# Nanobody design against ribonuclease P protein component 1

The target is ribonuclease P protein component 1 from *Cuniculiplasma divulgatum*.

Target sequence: MVYNIYGEEYLGRKITVLNSKNRQLLGVTGIVVKETKNMFSIEKSDMVRQIPKDSCDFNVNVEGTNYLIKGNLIRYRPENRLKELRKINKNLRRMN

Starting nanobody, numbered sequentially along the chain: EVQLVESGGGLVQAGGSLRLSCVASGIDFSGATMAWYRQPPGNERDWVATILLRSTLYADSVKGRFTVSRDNAKNTLYLQMNSLEPEDTATYYCWDVNNQIWGQGTLVTVSS

Co-folded model of the target and the binder:
């Protein structure tokens, strides 16, 4: 099976907001402690922040390797995202 | 110790082109996520572009005009800026996403 970051479990991973409609979120970094259809909750220094997926782009670190993900392509509950990989990949190619 | 040094800024007329460089030291540059941001005078810092190996993301305001690239042998990040407009006037910063380190910035002024 070919590895696809869009099918990865993000819980426990370090993410950084690269771009956002809300400028106060730019550069925000933390460990994902919860993921819903539309949001990440990330923790840094005992503070938890909720980050909307659809208005942000992210850097995700998985076991030392960095990946770029578009938040608007991952608006799924985590348990459903694997089922939607073909749709995600199609939309990603269209955006390139 | 991680250091980032930007260069290549200057005064350029609208419609012109400019290439910015960011030389990195103290990091494994080939695996790094690197980004360009800019801060227009009197305004907040805005995202411009991000690069990881060959994967790139651009702000809508610069798509088609700006190209981010990297030379891993020289530990150097580039930003090629074409069709410059006065609203591109800003101090441009490179940023190492993983280490959370900023460069000092290089000023680009686009005159009409």
């Amino acid at each position: 099976m070919v590895y696809n970051i869009y099918g990865e479990e993000y819980l426990g991973r370090k993410i950084t907001v690269l771009n956002s409609k809300n400028r106060q979120l730019l550069g925000v970094t933390g460990i994902v402690v919860k993921e819903t259809k539309n949001m990440f909750s990330i923790e840094k220094s005992d503070m938890v922040r909720q980050i909307p997926k659809d208005s942000c782009d992210f850097n995700v670190n998985v076991e030392g390797t960095n990946y770029l993900i578009k938040g608007n392509l991952i608006r799924y509950r985590p348990e459903n995202r694997l089922k939607e990989l073909r749709k995600i990949n199609k939309n990603l190619r269209r955006m390139n | 110790e991680v250091q980032l040094v930007e260069s290549g800024g200057g005064l350029v007329q609208a419609g012109g082109s400019l290439r910015l460089s960011c030389v990195a030291s103290g990091i494994d540059f080939s695996g790094a996520t690197m980004a360009w941001y800019r801060q227009p005078p009197g305004n907040e810092r805005d995202w411009v572009a991000t690069i990881l190996l060959r994967s790139t993301l651009y702000a809508d305001s610069v798509k088609g005009r700006f190209t981010v690239s990297r030379d891993n042998a020289k530990n150097t990040l580039y930003l090629q800026m074409n069709s410059l407009e006065p609203e591109d006037t800003a101090t441009y910063y490179c940023w190492d996403v993983n280490n959370q380190i900023w460069g000092q910035g290089t000023l680009v002024t686009v005159s009409s």

All structures and binding effects here are computed, and none comes from an experiment.

## The loops facing target Asn59 to Leu68

The first variant is T33V+T50P. In the binder's CDR1, Thr33 hydrogen-bonds to and rests against target Asn59, while Thr50 in CDR2 touches target Leu18 and Leu68. Predicted binding is weaker, and the starting sequence remains the working design. No reliable pose emerges. Valine lacks threonine's hydroxyl and proline may distort the backbone, so either could be responsible.

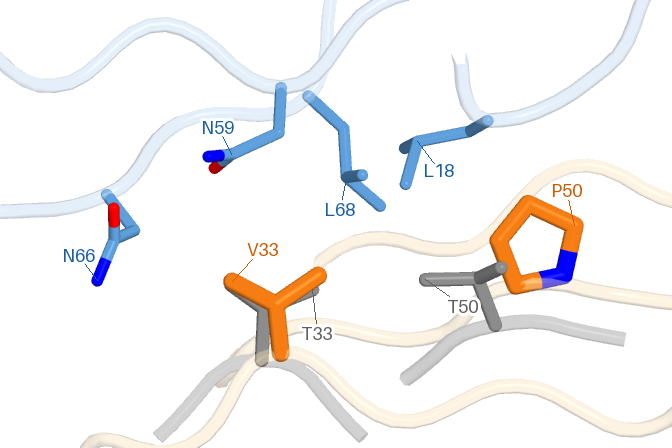
T33V+T50P near target Leu18, Asn59, Asn66 and Leu68, with old side chains gray, new ones orange and target residues blue. Here and below, any dashes link polar atoms that lie close in one sampled model; the text goes by what most predictions agree on, which may be fewer bonds.

L52Q+N98D alters CDR2 Leu52, which lies against target Asn66, Tyr67 and Leu68, and CDR3 Asn98, which hydrogen-bonds to target Asn66. The pair is expected to hurt badly. Its placement is uncertain, but losing a hydrophobic contact and a side-chain hydrogen-bond donor could both matter.

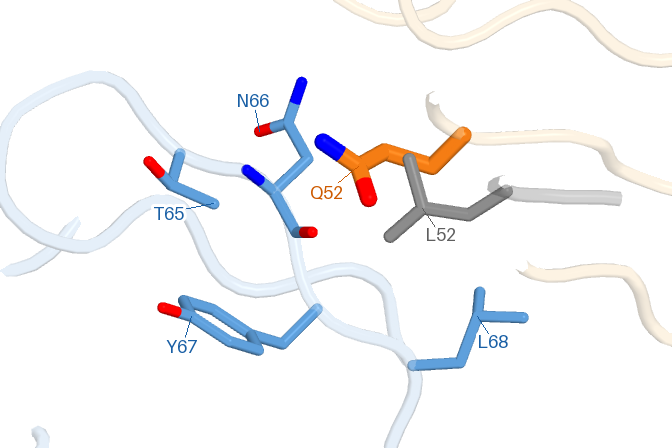
L52Q beside target Thr65, Asn66, Tyr67 and Leu68.

T33Y+W95Y replaces Thr33, the partner of target Asn59, and CDR3 Trp95, which covers target Thr16 and Gly27. This variant is far inferior by the score and has no dependable pose. Tyrosine may be too bulky at position 33, though the two effects cannot be separated.

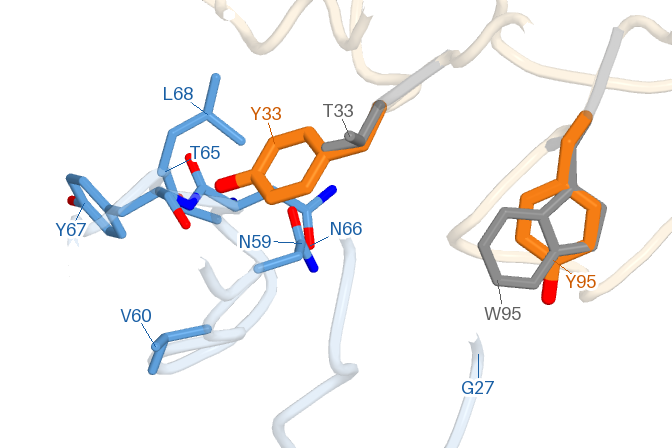
T33Y+W95Y laid onto the earlier design's pose, near target Gly27, Asn59, Val60 and Thr65 to Leu68.

In S55N+L57P, both changes fall in CDR2, where Ser55 grazes target Leu68 and Leu57 contacts target Asp57, Leu68 and Lys70. Predicted binding is much weaker. The complex is not modelled with confidence, perhaps because proline removes a backbone donor and bends the strand.

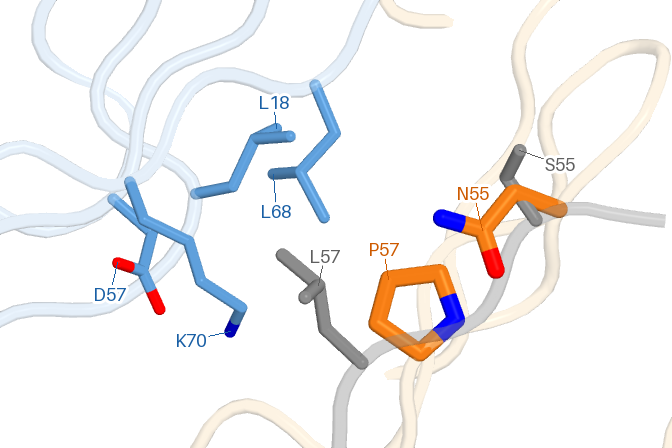
S55N+L57P near target Leu18, Asp57, Leu68 and Lys70.

## CDR3 and the neighboring loops

W95F+Q100E changes Trp95, over target Thr16 and Gly27, and Gln100, which only brushes target Thr16, Gly27 and Thr29. The pair is expected to help and becomes the working design.

Phe95 keeps the Gly27 contact, while Glu100 forms salt bridges with target Lys14 and Lys44 and leans on Thr29. Binder Thr33 gains a hydrogen bond to target Asn66, Asn98 gains a backbone hydrogen bond to target Lys14, and Tyr37 reaches target Leu26. Binder Thr50 loses target Leu68, and Leu57 loses target Lys70. Pairing an acid with the lysines is a plausible benefit, but neither substitution is tested alone.

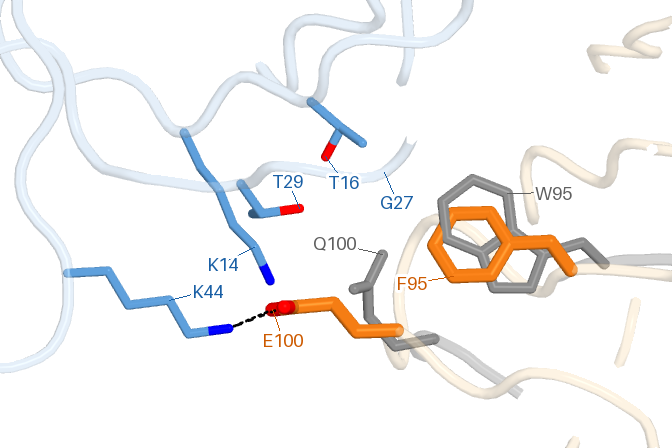
W95F+Q100E with target Lys14, Thr16, Gly27, Thr29 and Lys44.

L52D+F95D puts aspartate in place of Leu52, against target Asn66 to Leu68, and Phe95, against target Gly27. By the score it is far inferior. No trustworthy pose results, possibly because burying charges at hydrophobic contacts is costly.

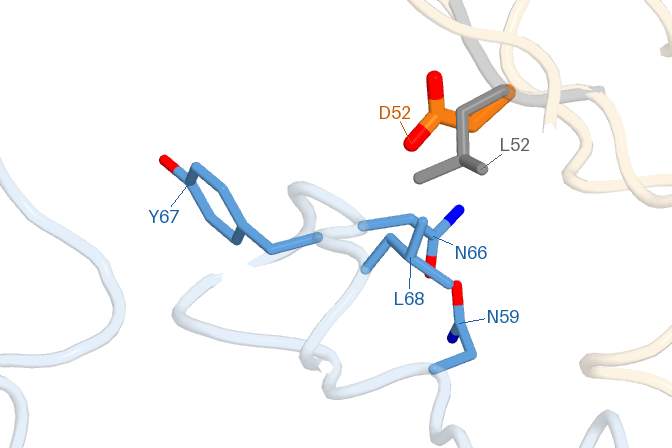
L52D laid onto the earlier design's pose, beside target Asn59, Asn66, Tyr67 and Leu68.

D28T changes a CDR1 aspartate that has no persistent target contact. Predicted binding is essentially unchanged, and the working design keeps Asp28. Threonine also stays clear of the target, which probably explains the indifference.

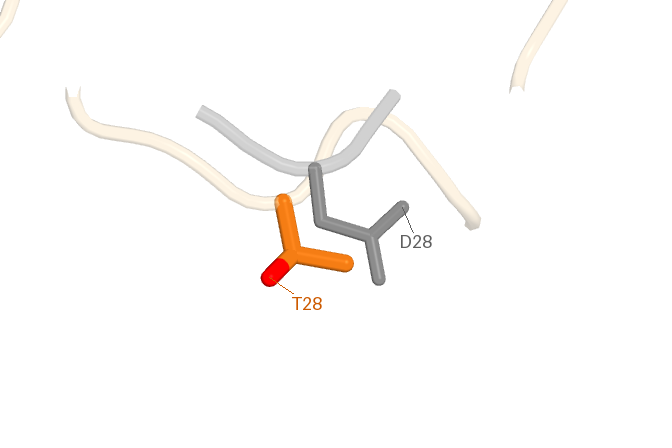
D28T, with no target residue close enough to draw.

L52F+E100S replaces Leu52, on target Asn66 to Leu68, and Glu100, which pairs with target Lys14 and Lys44 and touches Thr29. These substitutions are expected to hurt severely. The pose is unreliable. Serine cannot make salt bridges, and phenylalanine may fit leucine's space poorly.

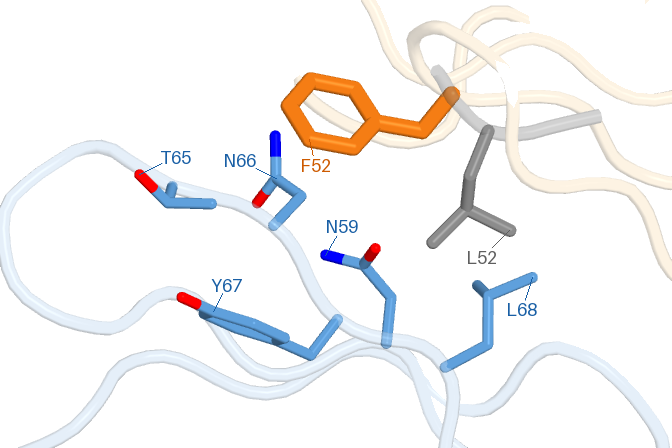
L52F near target Asn59 and Thr65 to Leu68.

V97I enlarges a CDR3 valine nestled against target Thr16, Leu18 and Asn59. Predicted binding becomes far weaker, with no well-defined pose. Isoleucine adds only one carbon, which suggests that this site has very little spare room.

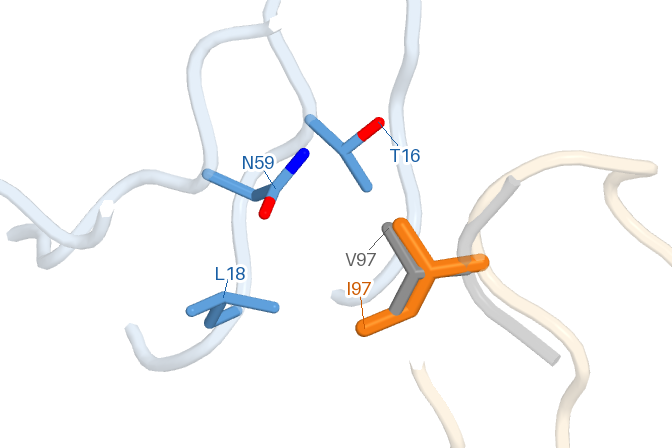
V97I with target Thr16, Leu18 and Asn59.

## The edges of CDR2 and CDR1

R54D+S55E alters CDR2 Arg54 and Ser55, neither of which steadily touches the target in the working design. The variant is superior by the score, and both substitutions are carried forward.

Asp54 remains out of contact, while Glu55 settles against target Leu68. Binder Thr50 regains Leu68 too, although Thr33 loses its hydrogen bond to target Asn66. The added packing may contribute, as may a more negative loop facing a target rich in lysine and arginine, but no new salt bridge appears.

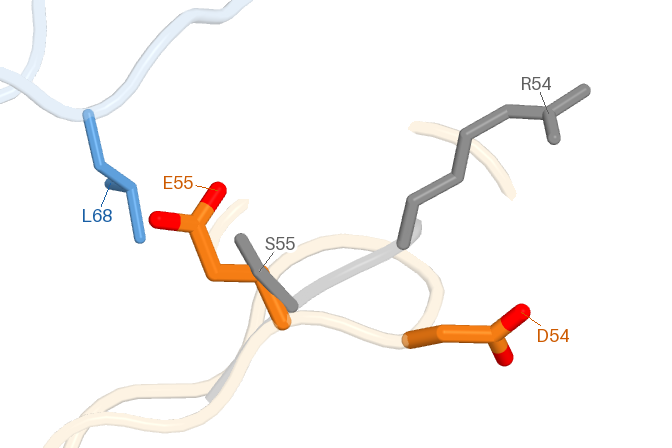
R54D+S55E near target Leu68.

G31K adds a side chain to CDR1 Gly31, whose backbone hydrogen-bonds to target Asn66. It is expected neither to help nor to hurt, so glycine stays. Lys31 preserves that bond, presumably because it needs no particular side chain. Binder Glu100 loses its salt bridge to target Lys14 without an evident net cost.

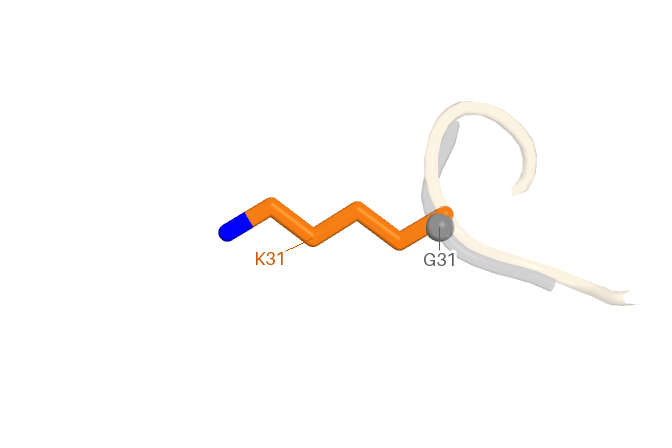
G31K, with no target residue near enough to be shown.

L57T shortens CDR2 Leu57, which now contacts only target Leu68. Predicted binding is stronger, and Thr57 joins the working design. It makes no lasting target contact, and binder Trp47 and Val97 both lose contact with target Leu18. These contacts do not explain the gain, though threonine's preference for β-strands could play a part.

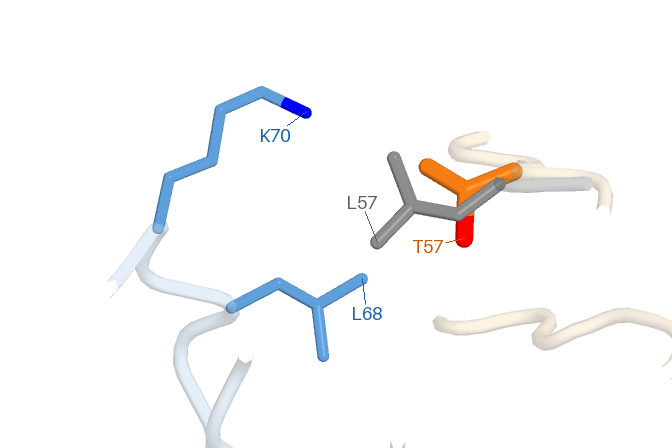
L57T near target Leu68 and Lys70.

## Binder positions 33 and 52

T33I+L52Y changes Thr33, which in the current model hydrogen-bonds to target Asn59 and Asn66, and Leu52, still against target Asn66 to Leu68. The result is far inferior by the score and cannot be placed reliably. Two larger side chains may crowd the same patch, and isoleucine has no hydroxyl for the asparagines.

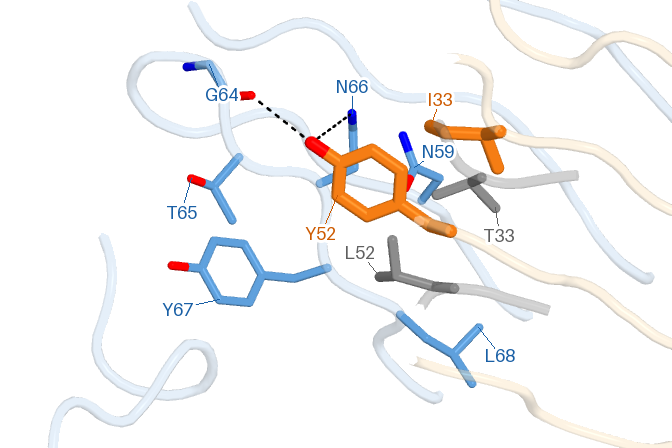
T33I+L52Y near target Asn59 and Gly64 to Leu68.

T33L+L52Y replaces the same two residues, which face target Asn59 and Asn66 to Leu68, this time with leucine at position 33. Predicted binding is again much weaker, and the pose is uncertain. Moving the branch farther from the backbone does not rescue the pair.

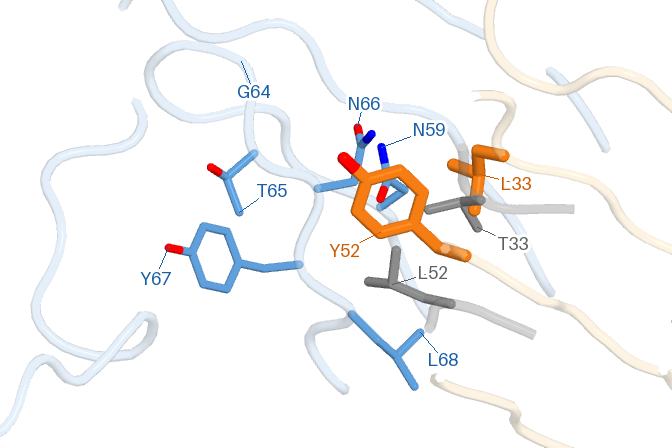
T33L+L52Y beside target Asn59 and Gly64 to Leu68.

L52Q on its own changes only the leucine lying against target Asn66, Tyr67 and Leu68. It is expected to hurt greatly. Gln52 hydrogen-bonds to the backbone of Asn66 and Leu68 and still touches Asn66 and Tyr67, but no longer packs against Leu68. The new bonds apparently cannot replace a close hydrophobic fit, perhaps because the amide must shed water to make them.

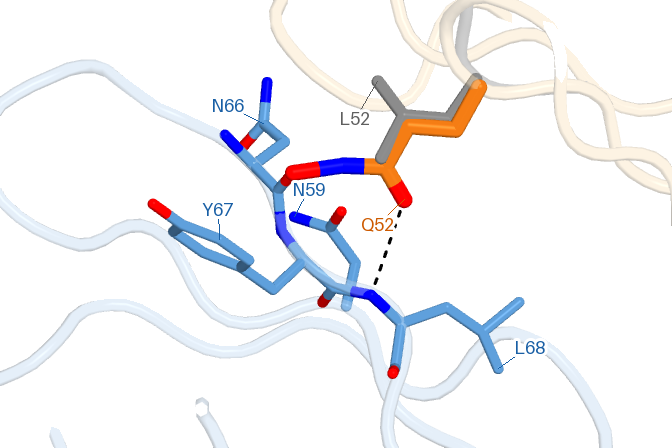
L52Q with target Asn59, Asn66, Tyr67 and Leu68.

T33L alone replaces the threonine that bonds to target Asn59 and Asn66. By the score, it falls far below the working design. Leu33 touches target Asn59, Asn66 and Leu68, and binder Val97 regains target Leu18, but position 33's hydrogen bonds disappear. Binder Gly31 also loses its bond to target Asn66, and Leu52 loses target Tyr67. The site seems to need a side chain that is both small and polar, consistent with the valine, isoleucine and tyrosine variants.

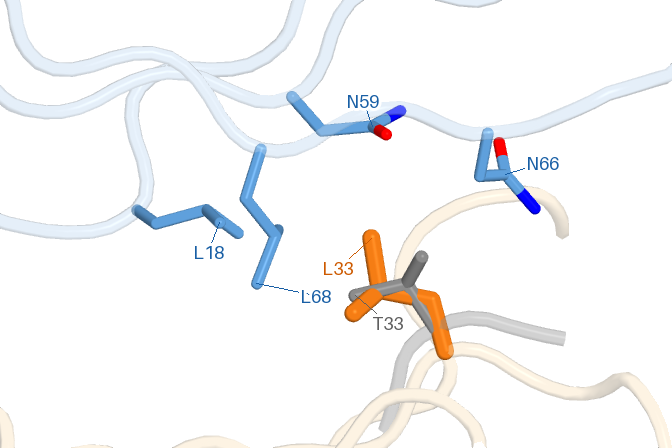
T33L with target Leu18, Asn59, Asn66 and Leu68.

L52W+F95N replaces Leu52, on target Asn66 to Leu68, and Phe95, on target Gly27. Predicted binding drops sharply, and no credible pose is found. Tryptophan may overfill the first site while asparagine leaves the second without aromatic cover.

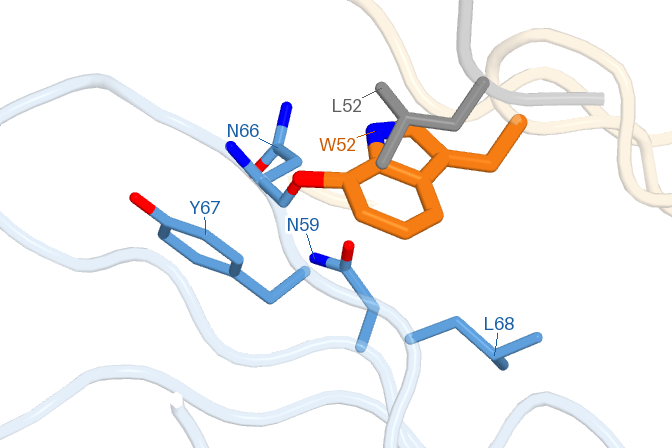
L52W near target Asn59, Asn66, Tyr67 and Leu68.

## What this target wants from a binder

The best design overall carries R54D+S55E+L57T+W95F+Q100E. Its interface is modelled with confidence, and its predicted binding is far stronger than that of the starting nanobody.

Final sequence: EVQLVESGGGLVQAGGSLRLSCVASGIDFSGATMAWYRQPPGNERDWVATILLDETTYADSVKGRFTVSRDNAKNTLYLQMNSLEPEDTATYYCFDVNNEIWGQGTLVTVSS

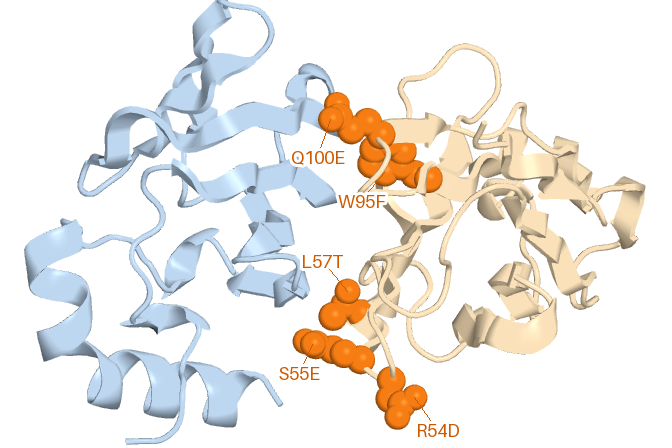
The whole final complex, with the target pale blue, the binder pale orange and side chains that differ from the start as orange spheres.

The predictions favor a close fit around target Asn59 and Asn66 to Leu68. Binder Thr33 supplies a small hydrogen-bonding side chain, Leu52 a medium-sized aliphatic one, and Val97 a compact contact with target Thr16 and Asn59. Binder Asn98 and the Gly31 backbone also bond to target Asn66.

Around this core, the favored design places an aromatic residue at binder position 95 over target Gly27, and an acid at 100 near target Lys14 and Lys44. It also has acids at 54 and 55 and threonine at 57. Only the threonine is supported by a single substitution. The binder's framework contributes through Tyr37 at target Leu18 and Leu26, Trp47 at target Asn19, and Glu44 and Asp46 at target Arg23, where Asp46 forms a salt bridge. These framework positions are untested.

Binder positions 28 and 31 tolerate the changes tried. The predictions argue against extra bulk at 97, hydrophobic replacements at 33, and polar residues at 52. On the less direct evidence of paired substitutions, they also disfavor aromatics at 52, small polar residues at 95, and proline at 50 or 57.